A binder for this site on a CHC2 zinc finger domain-containing protein, from an uncultured Draconibacterium species, faced a mixed chemical problem. The target's strands presented aromatic and aliphatic side chains next to charged ones and a glycine-rich stretch, and the nearby loops added more positive charge. The binder, a nanobody, had to cover the greasy parts without leaving buried polar groups short of partners.

Target sequence: MNISEAKQIPIESYLSRIGINPDRRDNQKHWLWYCSPIRGEKTPSFKVDQRLNLWYDHGAGTGGSILDLVIAMNDTDITGAVKILSGENISRR

Starting nanobody: QVQLVETGGGLVQPGGSLRLSCTASGFTGDIFSMTWYRQAPGKQRELVAVIFPNGRSINYTDSVRGRFTISRDNTKNMVYLQMNSLKPEDTAVYYCNVDSDDSWGQGTQVTVSS

The two are predicted to dock like this:
């Protein structure tokens, strides 16, 4: 999987895979709101724009692609983020 | 309700530069994302660049990376696109958008031709 292919993975799909679900949805704007997966909080300030497949954390003042999210959540680099998104093939059966 | 006005398009030779501007108005609350899209004749509208409120979290489509620079002025709700090293394939109507809203402006035509 290359960087361009990894960026096409929906952020919601990745977060759901690791057990993180949105607090609310705006289906007209295609926005999802989460409690931040990169810091602790009780009030959702982390927005995913599903049309752009990009996120912004209003509490942290940062945002980006799914790759930037995986890097931030796992304290890794771009190579590690691509491996995590590809499912880092432990179960090939 | 949301009004978007794009300016700065024109006719340039390959290798030339243009700077696009967009003003957003009629929006309630803070603008989260500001985007440039483009649409060539007979093609679907495609994302060009997006910029987030911190002015530093930026994404470009691969075909413009290193040639185009997006920036924003949060005090004026303006977004800009500096386009350098323009190519014929950059010919399109360019649209701005805010927060992936369904409202669109008329766009600004960019034509790169000898």
């Amino acid at each position: 999987m290359n960087i361009s292919e990894a960026k096409q993975i929906p952020i919601e799909s990745y977060l759901s895979r690791i057990g993180i679900n949105p607090d609310r949805r705006d289906n007209q704007k295609h926005w999802l709101w989460y409690c931040s997966p990169i810091r602790g909080e009780k009030t959702p300030s982390f927005k995913v724009d599903q049309r752009l497949n990009l996120w912004y954390d209003h509490g942290a003042g940062t945002g980006g692609s799914i790759l930037d999210l995986v890097i931030a959540m796992n304290d890794t680099d771009i190579t590690g983020a691509v491996k995590i998104l590809s499912g880092e093939n432990i179960s090939r059966r | 309700q949301v009004q978007l006005v794009e300016t700065g398009g024109g006719l340039v030779q390959p290798g030339g530069s243009l700077r696009l501007s967009c003003t957003a108005s009629g929006f309630t609350g803070d603008i989260f994302s500001m985007t440039w899209y483009r649409q060539a004749p007979g093609k679907q509208r495609e994302l060009v660049a997006v910029i987030f409120p911190n002015g530093r979290s930026i994404n470009y489509t691969d075909s413009v990376r290193g040639r185009f620079t997006i920036s924003r002025d949060n005090t004026k709700n303006m977004v800009y696109l500096q386009m350098n090293s323009l190519k014929p394939e950059d010919t399109a109507v360019y649209y701005c958008n805010v927060d992936s809203d369904d409202s669109w402006g008329q766009g600004t035509q960019v034509t790169v031709s000898s």

Residues are numbered sequentially along each chain, not by an antibody scheme. Every structure and outcome here was computed, with effects judged by comparing predicted interfaces, and none was measured. Each design was compared with the parent sequence, meaning the best one up to that point, and all mutations were in the nanobody.

## Design 1: D99V

D99V came out behind in the prediction. In the parent, Asp99 of CDR3 lay against the target's Trp31. Valine might seem a natural neighbour for an indole ring, but the mutant could not be placed reliably on the target. The carboxylate, or the loop shape it supported, may have mattered more than extra hydrophobicity.

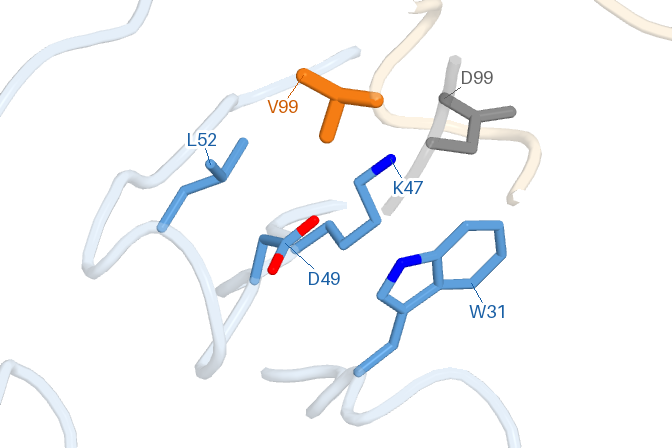
D99V with target residues Trp31, Lys47, Asp49 and Leu52, showing the old side chain in gray, the new one in orange and the target's residues in blue. Here and below, any dashes link polar atoms that lie close in one sampled model; the text goes by what most predictions agree on, which may be fewer bonds.

## Design 2: F32Y + S100G

Predicted affinity fell with F32Y + S100G. Phe32 of CDR1 had rested on the target's Lys47, Tyr56 and His58, while Ser100 of CDR3 had hydrogen-bonded to its Asp49 and, through the backbone, to Arg51. Glycine removed a hydroxyl and tyrosine added one elsewhere. No dependable binding mode emerged, and the two effects could not be separated.

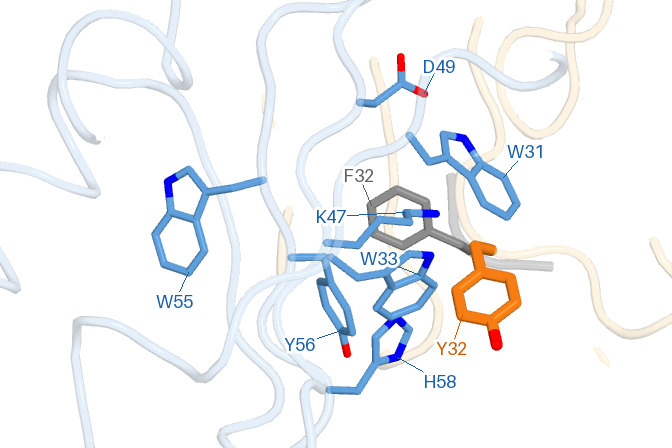
F32Y among the target's Trp31, Lys47, Tyr56, His58 and nearby residues.

## Design 3: D102K

D102K weakened the modelled interaction. Asp102 of CDR3 had formed a salt bridge with the target's Arg51. The mutant's placement was uncertain, but reversing the charge probably turned an attraction into a repulsion.

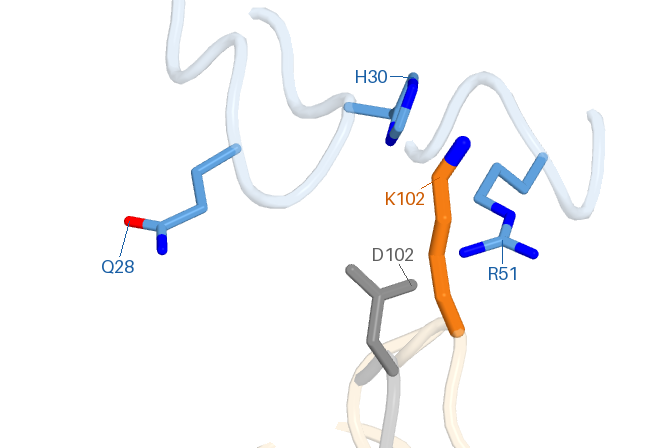
D102K with the target's Gln28, His30 and Arg51.

## Design 4: P53W

With P53W, predicted binding was reduced. Pro53 of CDR2 had touched the target's Tyr56, a ring that tryptophan could in principle stack against. The model gave no trustworthy complex, however, so the contacts did not reveal why this mutation failed.

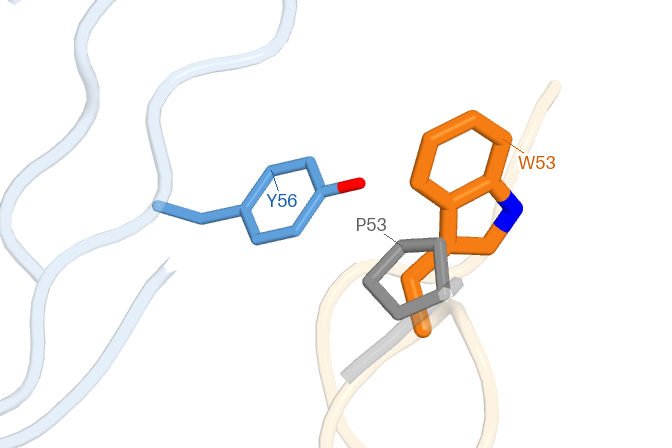
P53W beside the target's Tyr56.

## Design 5: S100T

S100T lowered predicted affinity. Threonine retained the kind of hydroxyl that Ser100 had offered to the target's Asp49, yet the nanobody no longer docked convincingly. A hydroxyl alone was evidently not enough, perhaps because branching disturbed the local backbone or the close fit against the target's Arg51.

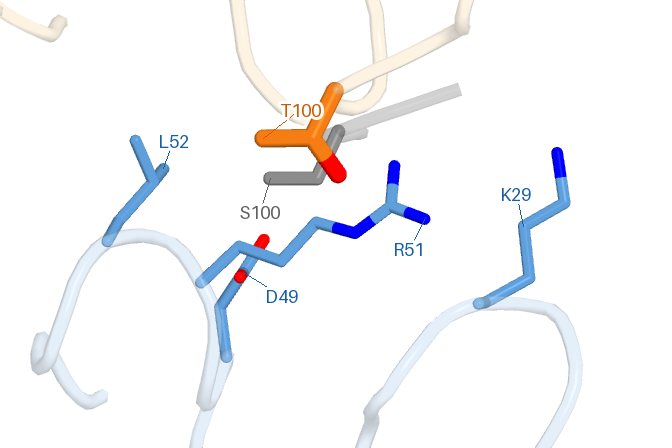
S100T with the target's Lys29, Asp49, Arg51 and Leu52.

## Design 6: N54M + S100W

The N54M + S100W design came out behind its parent in the prediction. Asn54 of CDR2 had leaned on the target's Tyr56 and hydrogen-bonded to the backbone of Gly61. Methionine could not offer that bond, and tryptophan replaced the small hydroxyl-bearing side chain that had met the target's Asp49. Either change could explain why no clear complex formed.

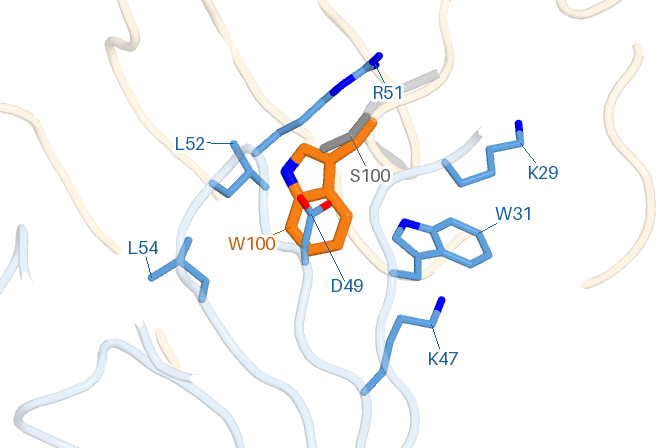
S100W, laid onto the earlier design's pose, with target residues including Trp31, Asp49, Arg51 and Leu52.

## Design 7: D99Y + D101E

The modelled interaction got weaker with D99Y + D101E. Tyrosine replaced the aspartate next to the target's Trp31, and glutamate lengthened the CDR3 side chain that had paired with its Lys29. The resulting arrangement was too uncertain to interpret. Losing Asp99 was a plausible cause, as in design 1, but the glutamate was never tested alone.

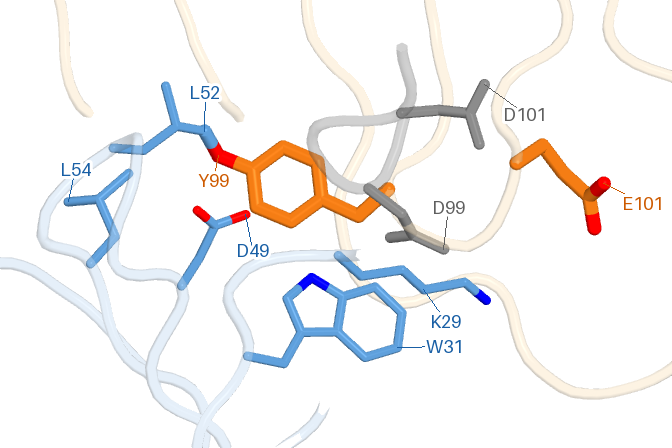
D99Y + D101E with target residues including Lys29, Trp31 and Asp49.

## Design 8: D101N + D102A

For D101N + D102A, predicted affinity dropped. These mutations neutralised the binder's partners for the target's Lys29 and Arg51, and the model settled on no reliable orientation. Asparagine has nearly the shape of aspartate but cannot form a salt bridge, so the result suggested a role for negative charge at one or both positions.

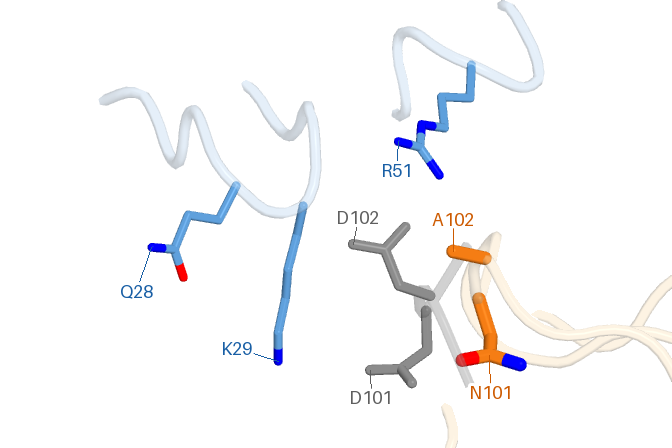
D101N + D102A with the target's Gln28, Lys29 and Arg51.

## Design 9: P53R

P53R reduced predicted binding. Arginine can lie flat on an aromatic ring, but no credible complex showed it taking over the proline's contact with the target's Tyr56. Added positive charge may have been unwelcome near a site that already carried basic residues.

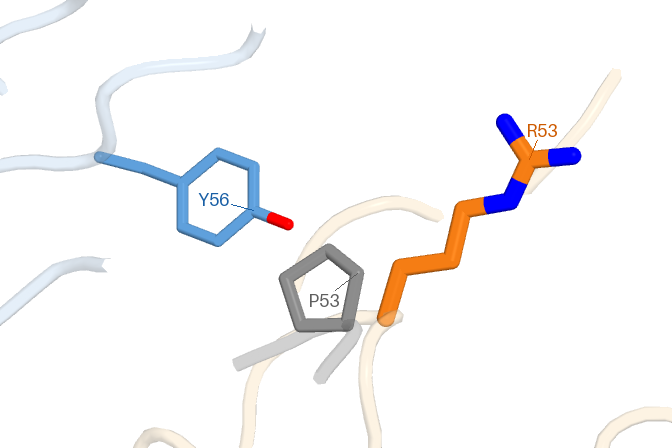
P53R beside the target's Tyr56.

## Design 10: F32Q + F52Y

F32Q + F52Y left the modelled interaction weaker. Glutamine removed the ring that had met the target's Lys47, Tyr56 and His58. Tyrosine added a hydroxyl to Phe52 of CDR2, which had covered the target's Leu54 and Tyr56. With the binding mode unresolved, neither mutation could be singled out.

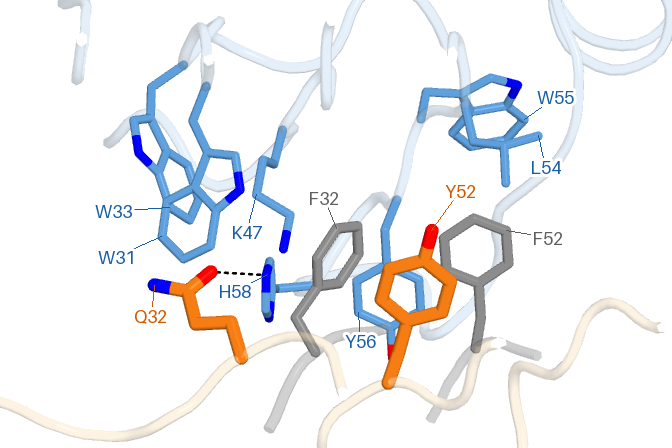
F32Q + F52Y with target residues including Lys47, Leu54, Tyr56 and His58.

## Design 11: S33I

Predicted affinity rose sharply with S33I. Ser33 of CDR1 had only grazed the target's Asp49 and Leu52, whereas isoleucine pressed against both and reached Leu54. The branched hydrocarbon probably filled an underused space beside the target's leucines.

The interface also adjusted elsewhere. The binder's Phe52 reached the target's Gly64, and its Arg56 gained a hydrogen bond to the Gly63 backbone and a salt bridge with Asp68. Framework Arg65 was no longer close to the target's like-charged Lys7, while the binder's Thr35 lost touch with Leu52. This design replaced the starting nanobody as the parent sequence.

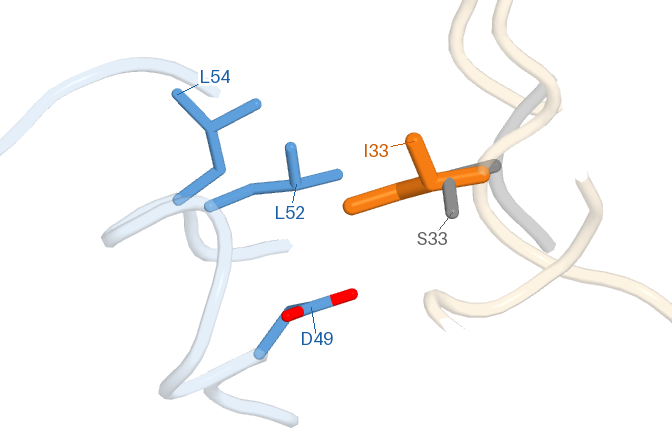
S33I with the target's Asp49, Leu52 and Leu54.

## Design 12: F52L + D101F

Against the new parent, F52L + D101F came out behind in the prediction. Phe52 had spanned the target's Leu54, Tyr56, Gly63 and Gly64, but leucine kept only Tyr56 and Gly63. Phenylalanine at position 101 gave up the salt bridge to the target's Lys29 and found no lasting replacement.

The binder's Ile58 picked up contact with Leu54, but Asp99 lost a backbone hydrogen bond to the target's Trp31, and Ser100 no longer lay against Arg51. Both mutations plausibly contributed, and neither was kept.

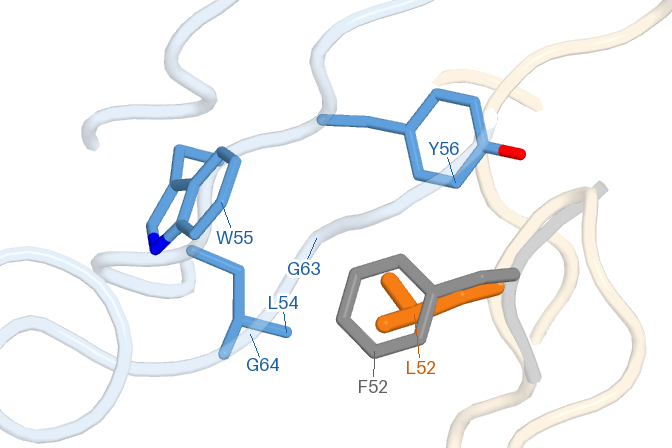
F52L with the target's Leu54, Trp55, Tyr56, Gly63 and Gly64.

## Design 13: F52W + P53K

Predicted binding was greatly reduced by F52W + P53K. Tryptophan enlarged the ring that had fitted between the target's Leu54, Tyr56 and glycines, and lysine put a positive charge where proline had touched Tyr56. No well-defined complex remained. Crowding, the charge or both could have been responsible.

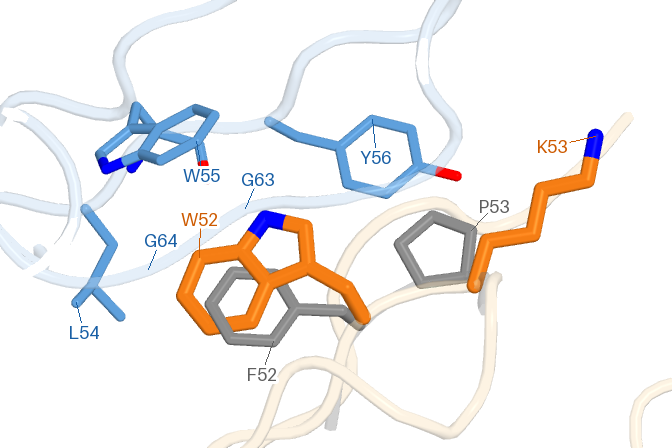
F52W + P53K with the target's Leu54, Trp55, Tyr56, Gly63 and Gly64.

## Design 14: F32S + P53I

With F32S + P53I, the modelled interaction got stronger. In the parent, Phe32 had lain against the target's Trp31 and Lys47. Serine instead hydrogen-bonded to Lys47 and His58 and touched Tyr56, while Ile53 maintained the proline's contact with Tyr56. The binder's Asp99 gained a salt bridge to Lys47, and its Thr35 returned to the target's Leu52.

A small polar residue may have let the lysine find better partners than a phenyl ring, although the gain could not be assigned to either mutation alone. Both joined S33I in the parent sequence.

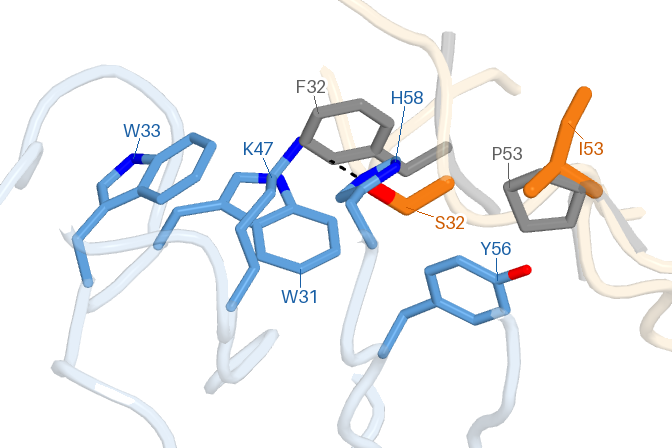
F32S + P53I with the target's Trp31, Trp33, Lys47, Tyr56 and His58.

## Design 15: I53Y + R56K

I53Y + R56K improved predicted binding. Tyrosine extended the contact at position 53 from the target's Tyr56 to His58. Lys56 in CDR2 merely brushed the target's Gly63, giving up the arginine's hydrogen bond there and its salt bridge with Asp68. The binder's Asn54 gained a backbone hydrogen bond to Tyr56 and its Ile58 met the target's Leu54, while Thr35 and framework Leu47 lost contact with Leu52.

Broader aromatic packing may have outweighed the losses, but neither mutation was tested separately. Tryptophan had failed at position 53 in the starting sequence, so ring shape or the altered surroundings may have mattered. Both mutations were carried forward.

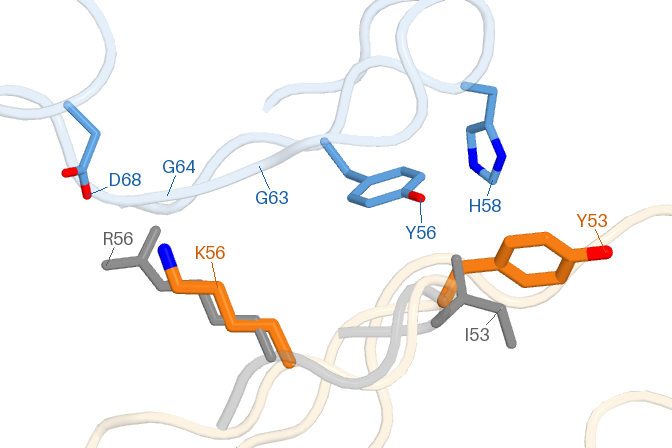
I53Y + R56K with the target's Tyr56, His58, Gly63, Gly64 and Asp68.

## Design 16: S100R

Predicted affinity fell steeply with S100R. Arginine might have paired with the target's Asp49, but it also brought bulk and positive charge to a position that had nestled against Arg51. The model lost any convincing placement. Together with the earlier substitutions, this suggested that serine's particular combination of small size and a hydroxyl was hard to replace.

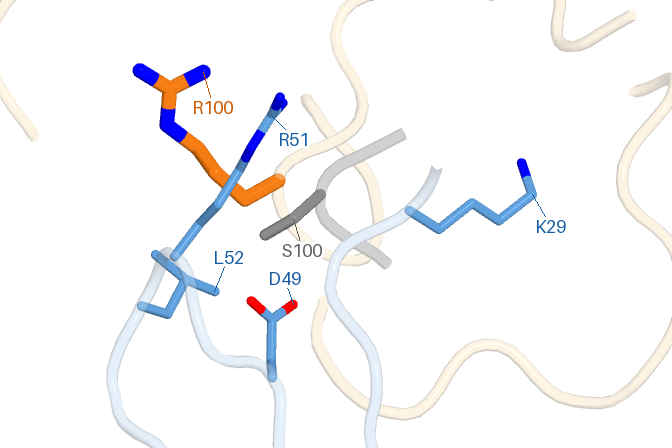
S100R with the target's Lys29, Asp49, Arg51 and Leu52.

## What this target wants

The best design overall was design 15, carrying F32S + S33I + P53Y + R56K relative to the start. It came out far ahead of the starting nanobody in the prediction, and its interface was modelled with confidence.

Best sequence: QVQLVETGGGLVQPGGSLRLSCTASGFTGDISIMTWYRQAPGKQRELVAVIFYNGKSINYTDSVRGRFTISRDNTKNMVYLQMNSLKPEDTAVYYCNVDSDDSWGQGTQVTVSS

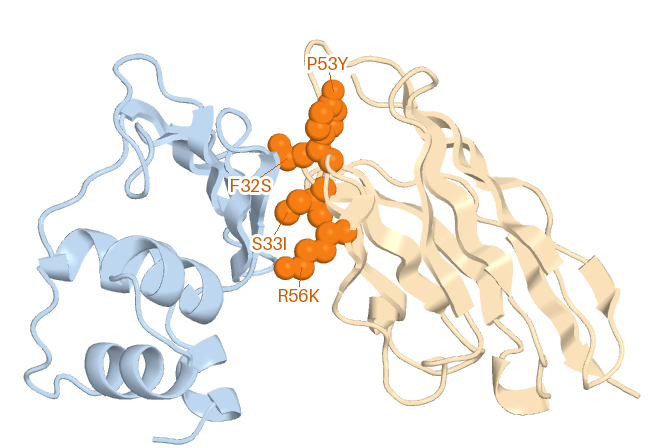
The whole final complex, with the target in pale blue, the binder in pale orange and the side chains that differ from the start as orange spheres.

The predictions favored hydrophobic coverage of the target's strands. The clearest gain came from isoleucine at binder position 33, which ended up against the target's Trp31 and Leu54. Phe52 covered the target's Leu54, Tyr56, Gly63 and Gly64, and no design replacing it did better. Tyr53 lay against the target's Tyr56 and His58, with Asn54 hydrogen-bonding alongside and Ile58 adding contact with Leu54.

Around that core, the predictions favored short polar and acidic side chains. Ser32 hydrogen-bonded to the target's Lys47 and His58, and Ser100 to its Asp49 and Arg51. The binder's Asp99, Asp101 and Asp102 paired with the target's Lys47, Lys29 and Arg51, respectively. The salt bridge from position 56 appeared dispensable.

The changes to avoid, according to these predictions, were removing or reversing the negative charges of CDR3, placing a basic residue at position 53, and replacing Ser100, even with threonine.